# Pairing a minibinder with the strand edge of a bacterial endonuclease domain

The edge of a β-strand poses a chemical problem: its backbone amides and carbonyls can hydrogen-bond with water, so a binder that covers them has to supply partners of its own. It must also suit the neighboring side chains, here a mixture of greasy, polar and acidic groups. The target is a bacterial protein described as containing a putative restriction endonuclease domain, and the binder is a 69-residue miniprotein. All structures and binding effects below are computed, not measured.

Target sequence: MKWADVIADKSLRNLPYKIELDRYGNILMSPAGNRRGRLQVRIASLLERSLGNEAISECSIDTPEGVKVADAAWCSPEFLHRHGYETPYPSAPEICVEIRSPSHSEEETRFKVGLYFEQGAKEVWIVLETGSVRFCGPEGERSESIFRVDPRPELRHGRQER

Starting binder: SDLIFEVTDKDGNEYVAILDRETGDLSFDDDEVEEDEESSFIFYSLILNGKKIELRYNKKTKEIYIRFL

Structure prediction before any mutation:
Amino acid sequence: MKWADVIADKSLRNLPYKIELDRYGNILMSPAGNRRGRLQVRIASLLERSLGNEAISECSIDTPEGVKVADAAWCSPEFLHRHGYETPYPSAPEICVEIRSPSHSEEETRFKVGLYFEQGAKEVWIVLETGSVRFCGPEGERSESIFRVDPRPELRHGRQER
Amino acid sequence: SDLIFEVTDKDGNEYVAILDRETGDLSFDDDEVEEDEESSFIFYSLILNGKKIELRYNKKTKEIYIRFL
Repeated sequence: MKWADVIADKSLRNLPYKIELDRYGNILMSPAGNRRGRLQVRIASLLERSLGNEAISECSIDTPEGVKVADAAWCSPEFLHRHGYETPYPSAPEICVEIRSPSHSEEETRFKVGLYFEQGAKEVWIVLETGSVRFCGPEGERSESIFRVDPRPELRHGRQER
Repeated sequence: SDLIFEVTDKDGNEYVAILDRETGDLSFDDDEVEEDEESSFIFYSLILNGKKIELRYNKKTKEIYIRFL
């Protein structure tokens, strides 16, 4: 399948899954629960409030290994000037956010993070549904974001304690 | 409505798999389908205009992989 086919397919609509493609156009469906959705919205809101311009949820990015979907992304004015709202984007926004469950392997996570860097991301945030955050650059893990934004206070908001 | 798949595994056994559209739960009509932790299922379905597909389910992550045949 091509990404346009995925968007047009009525059977794939409104599933509680994030849909991605591999390099052969085969479909990967990842569960999309309300916990991931809540984190996604909080992170996108923080990115816009802190950095301005635009954040995008469910940001589709064309990569050598197929179409991948960042749970959230932040786009610079330069990025939007160059790419508008192309679907999928031919390159990665400056910040890509990947929300993962504890059941995902480190190898799978590293593979996807590497694709975002290959496509031009400057930083990738790995957010576990349990609340931990890792800031990644092409050089390796960073102790803090090079954009000087910290999502961890937003993820610890009191409702999660119940 | 739920997505319903007619599945044929690598040994030629036939099953029905059901994806609940509201919960996202994937279920099979035969409990023996879950005995192979790395198993792939080969099946055909009409969900994409009658195209044959192979479904692979990861029990740990609940991810579903659909390969077009």

In the starting model, the binder's last strand pairs through I64 and I66 with the backbone of target M29 and I27. Binder L3, L19, R21 and G24 meet the target stretch from S11 to Y17. Each step makes replacements in the incumbent, the best design so far, and is judged against it.

## I47Q/F68S

With I47Q/F68S, predicted binding is about unchanged. Binder position 47 has no lasting target contact either way. F68 lies against target M1, N26 and I27 and makes a backbone hydrogen bond to N26, whereas serine only grazes N26. Binder I64 also loses its side-chain contact with M29. These losses do not explain the tie, and the starting design stays.

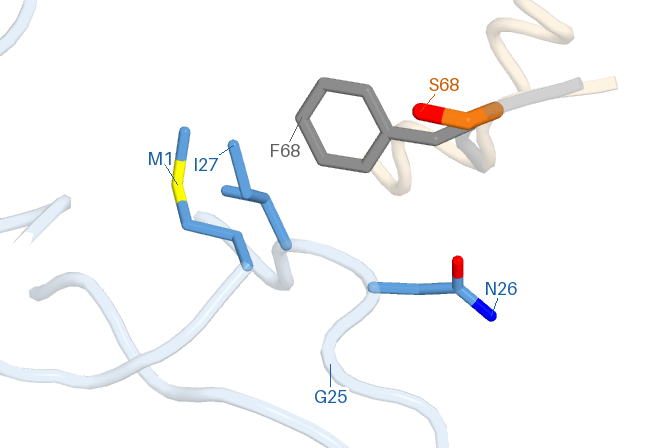
F68S beside target M1, G25, N26 and I27, with the old side chain gray, the new one orange and target residues blue. Dashes in these pictures mark polar contacts in a single prediction; the discussion ignores those that don't recur across predictions.

## D29V/I66V

The calculation is indifferent to D29V/I66V, so neither is kept. Binder loop position 29 makes no steady contact with the target. Valine at 66 retains the backbone hydrogen bond to target I27, plausibly because, like isoleucine, it is β-branched and suits a strand.

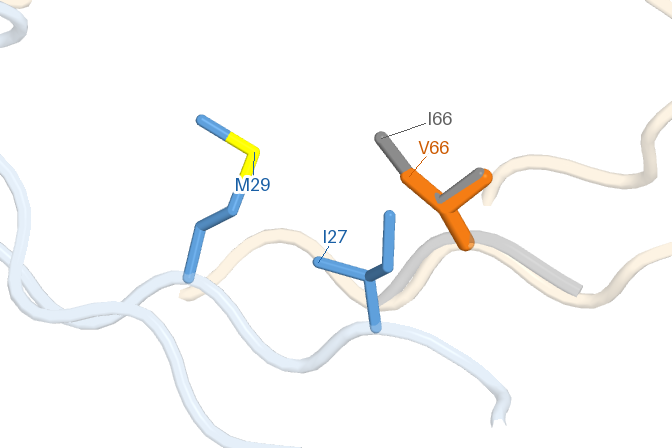
I66V near target I27 and M29.

## V7A/E37T

V7A/E37T is predicted to bind better and becomes the incumbent. Neither binder position, 7 in the first strand or 37 in a loop, touches the target consistently before or after. Contacts therefore leave the gain unexplained. An effect on the binder's own fold or charge is possible, but the two replacements cannot be separated.

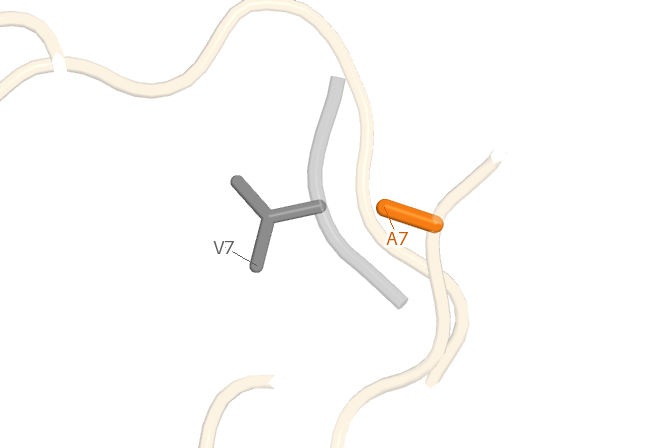
V7A, with the old binder laid onto the new pose and no target residue close enough to draw.

## R21K/I66M

The calculation disfavors R21K/I66M. From a binder loop, R21 hydrogen-bonds to the backbone of target S11 and R13 and rests against L15. Lysine keeps R13 and L15 but loses S11, perhaps because its compact amine cannot span what a broad guanidinium can. M66 preserves strand pairing and adds side-chain contact with target I27 and M29, yet the pair still falls short.

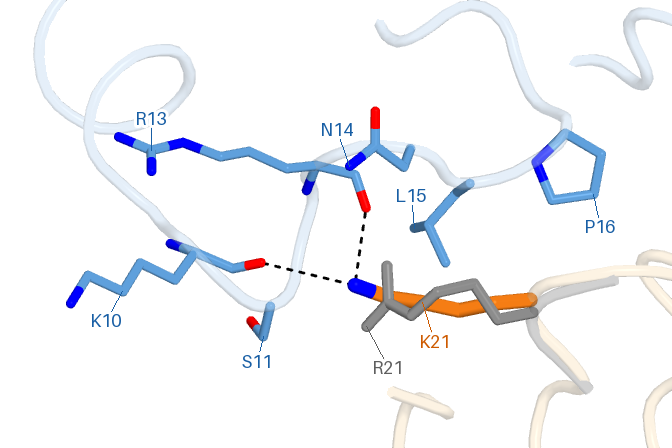
R21K beside target S11, R13, L15 and their neighbors.

## E63L/I64V

E63L/I64V is predicted to bind far worse. In the incumbent, binder E63 hydrogen-bonds to target S30, though it sits near the like charge of E108. I64 touches target Y17 and M29 and pairs with the M29 backbone. The variant has no reliable bound arrangement, so its contacts cannot be read. Removing a polar partner while shortening a hydrophobic neighbor may undermine this end of the strand.

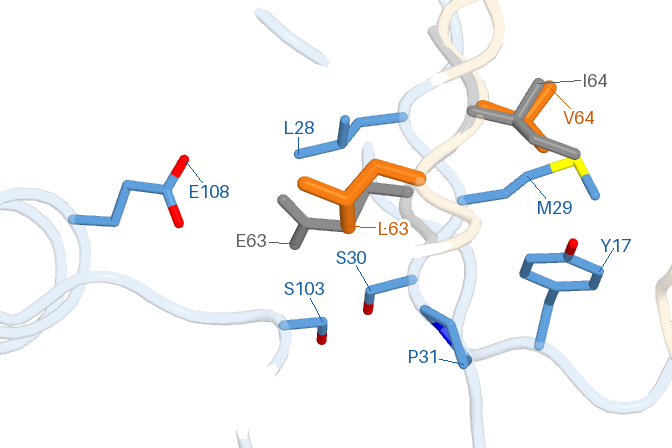
E63L/I64V among target residues including Y17, M29, S30 and E108.

## Y65E/R67N

Predicted binding is far worse for Y65E/R67N. Binder Y65 hydrogen-bonds to target D22 and N26. Glutamate gives up those bonds, touches L28 and puts a negative charge beside D22. N67 keeps arginine's contact with N26 and adds a hydrogen bond, while binder L19 loses target L15. Repulsion from D22 is a likely contributor, though it is not isolated.

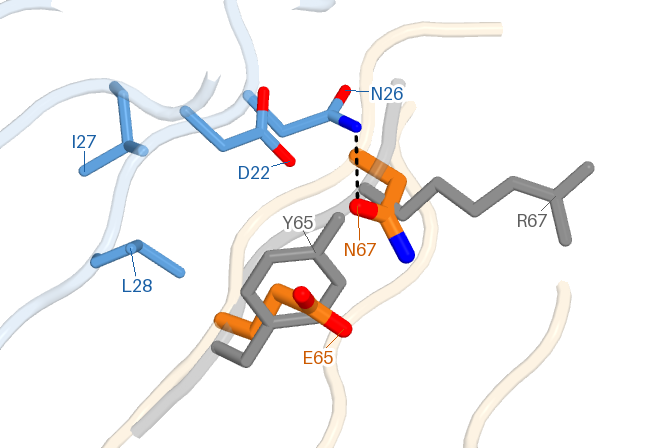
Y65E/R67N facing target D22, N26, I27 and L28.

## E63L/F68L

E63L/F68L is disfavored by the calculation. L63 still lies against target S30 but cannot hydrogen-bond through its side chain. L68 keeps target M1 while losing I27 and the backbone bond to N26. Both variants containing E63L fall behind, which suggests that the polar contact is worth having despite nearby E108.

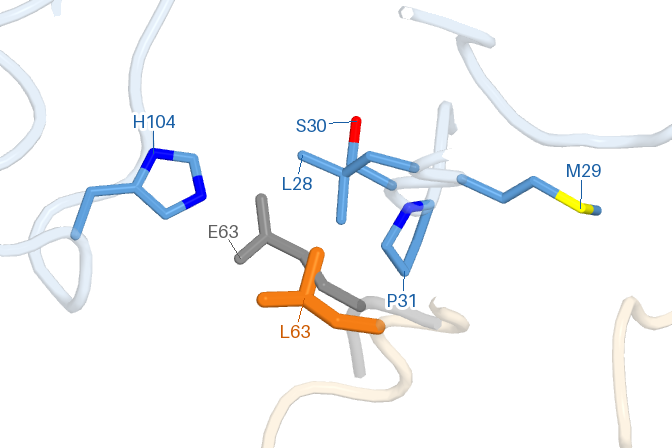
E63L near target L28, M29, S30, P31 and H104.

## Y65K/R67K

Y65K/R67K is predicted to bind about as well as the incumbent, which stays. Binder K65 trades tyrosine's hydrogen bonds for a salt bridge with target D22 and a contact with L28. K67 touches N26 as arginine does. Together with Y65E/R67N, this suggests that D22 accepts a hydroxyl or a cation opposite it but not another acid, although position 67 also differs between those variants.

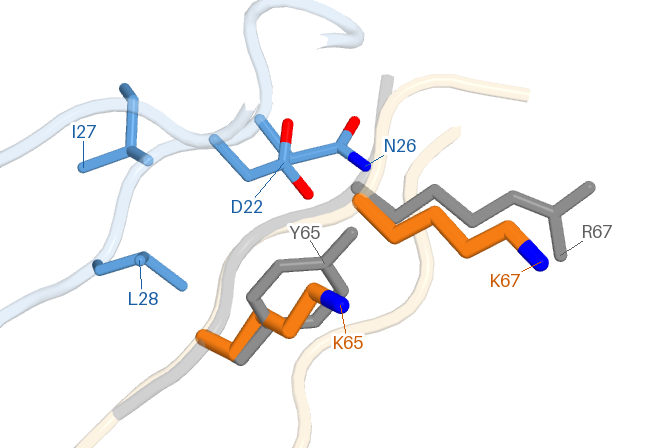
Y65K/R67K facing target D22, N26, I27 and L28.

## L3Y/E22V

For L3Y/E22V, the prediction is worse binding. Tyrosine in the binder's first strand meets target S11 just as leucine does, so the larger ring finds no new partner. Binder loop position 22 only brushes target P16, whether glutamate or valine. The contacts offer no clear reason for the decline.

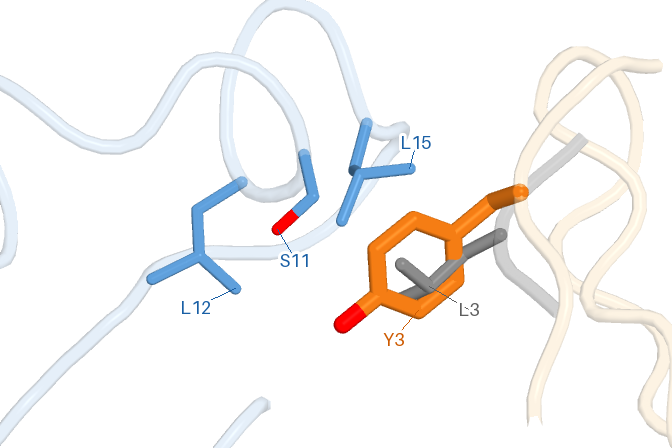
L3Y near target S11, L12 and L15.

## R21L/R67Q

The calculation strongly disfavors R21L/R67Q. Binder L21 still touches target L15, but a hydrocarbon side chain cannot donate hydrogen bonds to the S11 and R13 backbone. Binder L3 also loses S11, and L19 loses L15 and Y17. Since Q67 keeps its contact with N26, the likelier cause is that arginine at 21 holds this whole patch in place.

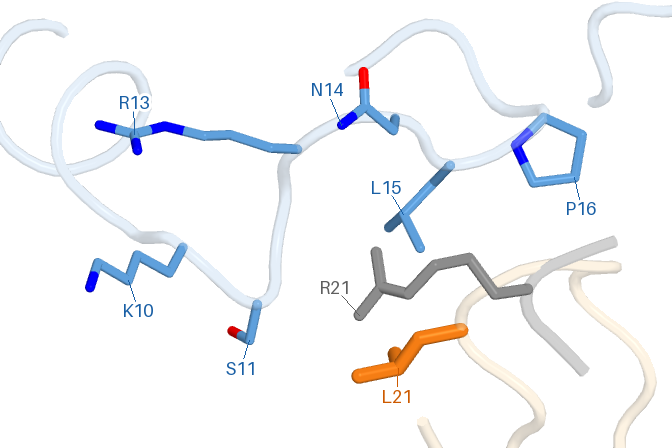
R21L beside target S11, R13, L15 and their neighbors.

## I66Y/F68M

I66Y/F68M is predicted to bind far worse, and the model settles on no dependable complex. The incumbent's I66 pairs with the backbone of target I27, and F68 covers M1 and I27. A bulky tyrosine might crowd the paired strands where valine is tolerated, but the methionine could also contribute.

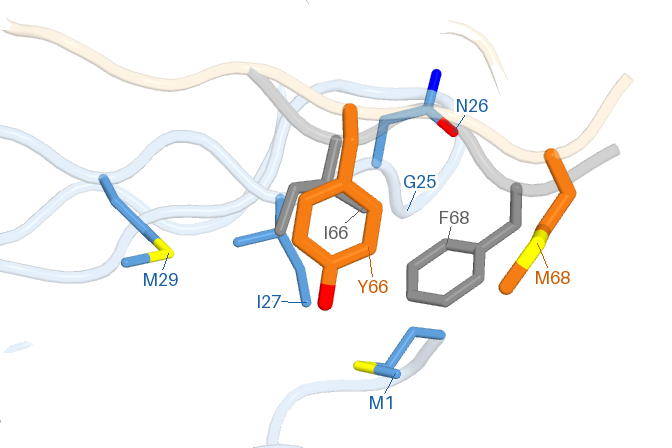
I66Y/F68M near target M1, G25, N26, I27 and M29.

## I64V/F68Y

I64V/F68Y is heavily disfavored by the calculation. Binder V64 keeps its backbone bond and side-chain contact with target M29 but no longer reaches Y17. Y68 still covers M1 and I27 but lacks the backbone bond to N26, and binder L19 loses target L15. Both variants with I64V fare very poorly, hinting that isoleucine's extra carbon matters near Y17, although I64V is never tested alone.

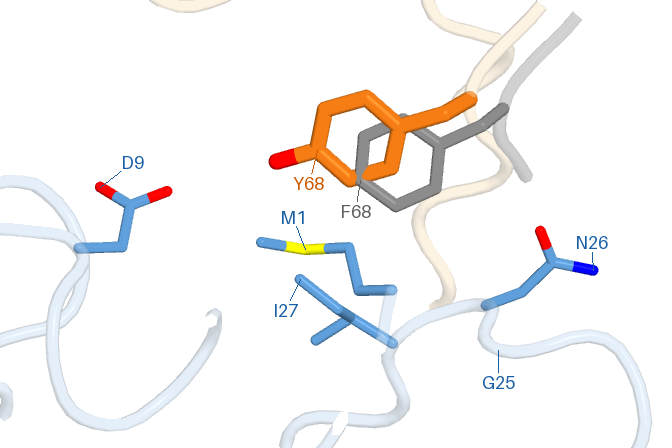
F68Y near target M1, D9, G25, N26 and I27.

## K62L/I66K

K62L/I66K yields a far worse binding prediction, with no trustworthy placement of the binder. In the incumbent, K62 lies against target P31 at the start of the pairing strand. Lysine at 66 would put a charge near hydrophobic I27 and M29, where shedding water is probably costly. The share due to L62 is unknown.

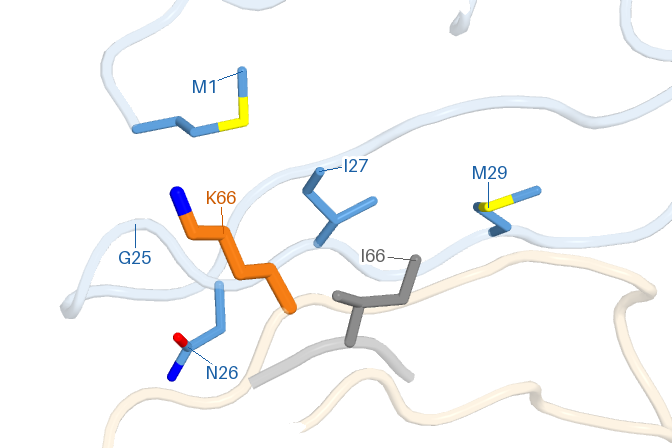
I66K, with the variant laid onto the earlier design's pose, near target M1, N26, I27 and M29.

## T61L/F68E

T61L/F68E is predicted to bind worse. Binder T61, in a loop, only skims target P31 and S103, while leucine makes fuller contact with S103 and H104. E68 gives up M1, I27 and the N26 backbone bond, merely grazing N26. Serine loses the same contacts in a variant that ties, so glutamate's charge or the leucine may matter more than the missing ring.

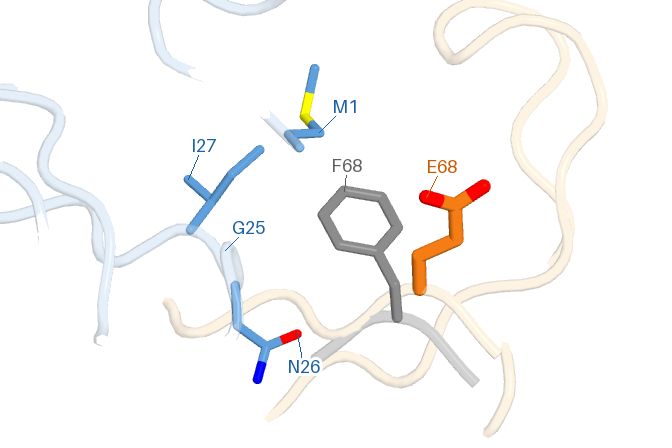
F68E beside target M1, G25, N26 and I27.

## S39D/R67K

The calculation favors S39D/R67K, and it becomes the incumbent, retaining V7A/E37T. Binder loop position 39 has no stable target contact as serine or aspartate, and K67 touches target N26 as arginine does. No new contact at either position accounts for the gain. R67K also appears in the tie with Y65K, but neither replacement is isolated.

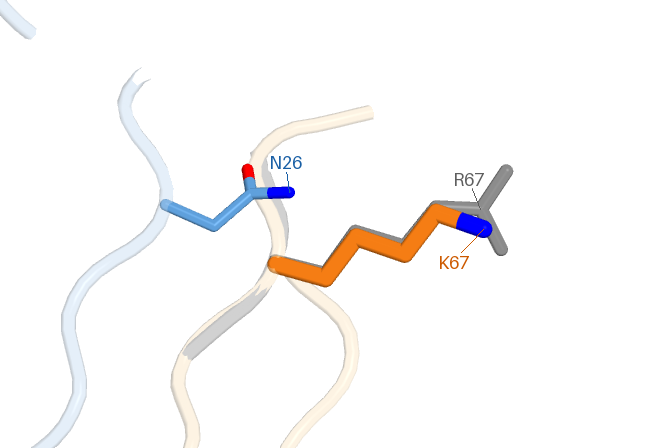
R67K beside target N26.

## T61I/K62I

With T61I/K62I, the binder is predicted to bind far worse and finds no convincing position on the target. In the incumbent, T61 touches target S103, and K62 lightly meets Y17 and P31. Such modest contacts hardly explain the drop. Adjacent isoleucines may disturb the turn into the pairing strand.

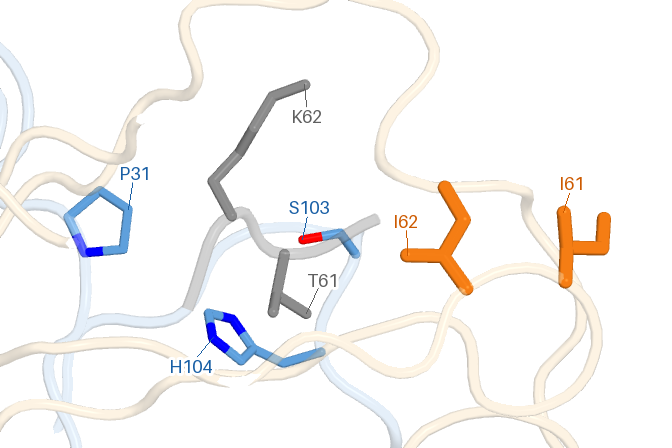
T61I/K62I, with the variant laid onto the earlier design's pose, near target P31, S103 and H104.

## L3P/G24L

The calculation comes down strongly against L3P/G24L. Binder P3 loses target S11. G24 makes a backbone hydrogen bond to target Y17, whereas leucine touches P31 instead. R21 loses S11, R13 and L15, despite new contacts of binder L19 with P16 and I64 with M29. The binder appears to shift, perhaps because proline disrupts its first strand or leucine needs room that glycine does not.

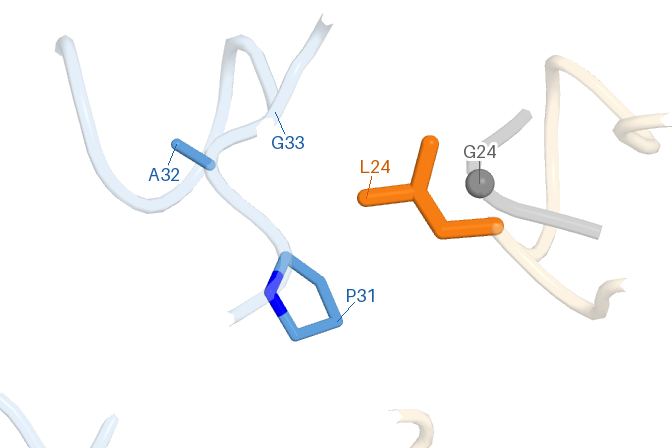
G24L, with the old binder laid onto the new pose, near target P31, A32 and G33.

## The resulting design

The best design overall carries V7A/E37T/S39D/R67K. It is predicted to bind far better than the start, with a confidently modelled interface. Of the replaced positions, only 67 steadily touches the target. The final model also shows binder N49 hydrogen-bonding to target S11.

Final binder: SDLIFEATDKDGNEYVAILDRETGDLSFDDDEVEEDTEDSFIFYSLILNGKKIELRYNKKTKEIYIKFL

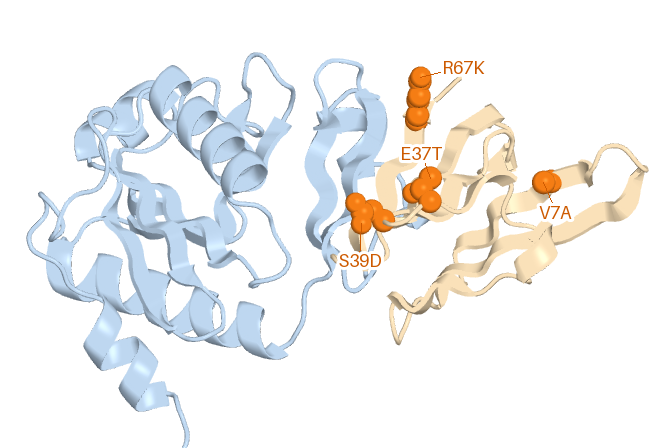
The final complex, with the target pale blue, the binder pale orange and side chains that differ from the start as orange spheres.

## What this target wants

The predictions favor a binder strand paired with target I27 and M29, with each preference below inferred from paired replacements. At binder 64, they favor isoleucine, long enough to reach target Y17. At 66, isoleucine or valine fits, while variants with methionine, tyrosine or lysine fall behind.

On the strand's other face, the predictions favor polar partners: glutamate at 63 for target S30 and H104, tyrosine or lysine at 65 for D22, and lysine or arginine at 67 beside N26. F68 covers target M1 and I27, although a serine variant ties.

At the neighboring patch, they favor arginine at 21 to bond with the target's S11 and R13 backbone, leucine at 3 and a compact glycine at 24 beside Y17. They argue against an acid facing D22, hydrophobic replacements at 21 or 61 to 63, and proline in the first strand. Positions away from the interface also deserve attention, since both predicted gains include them.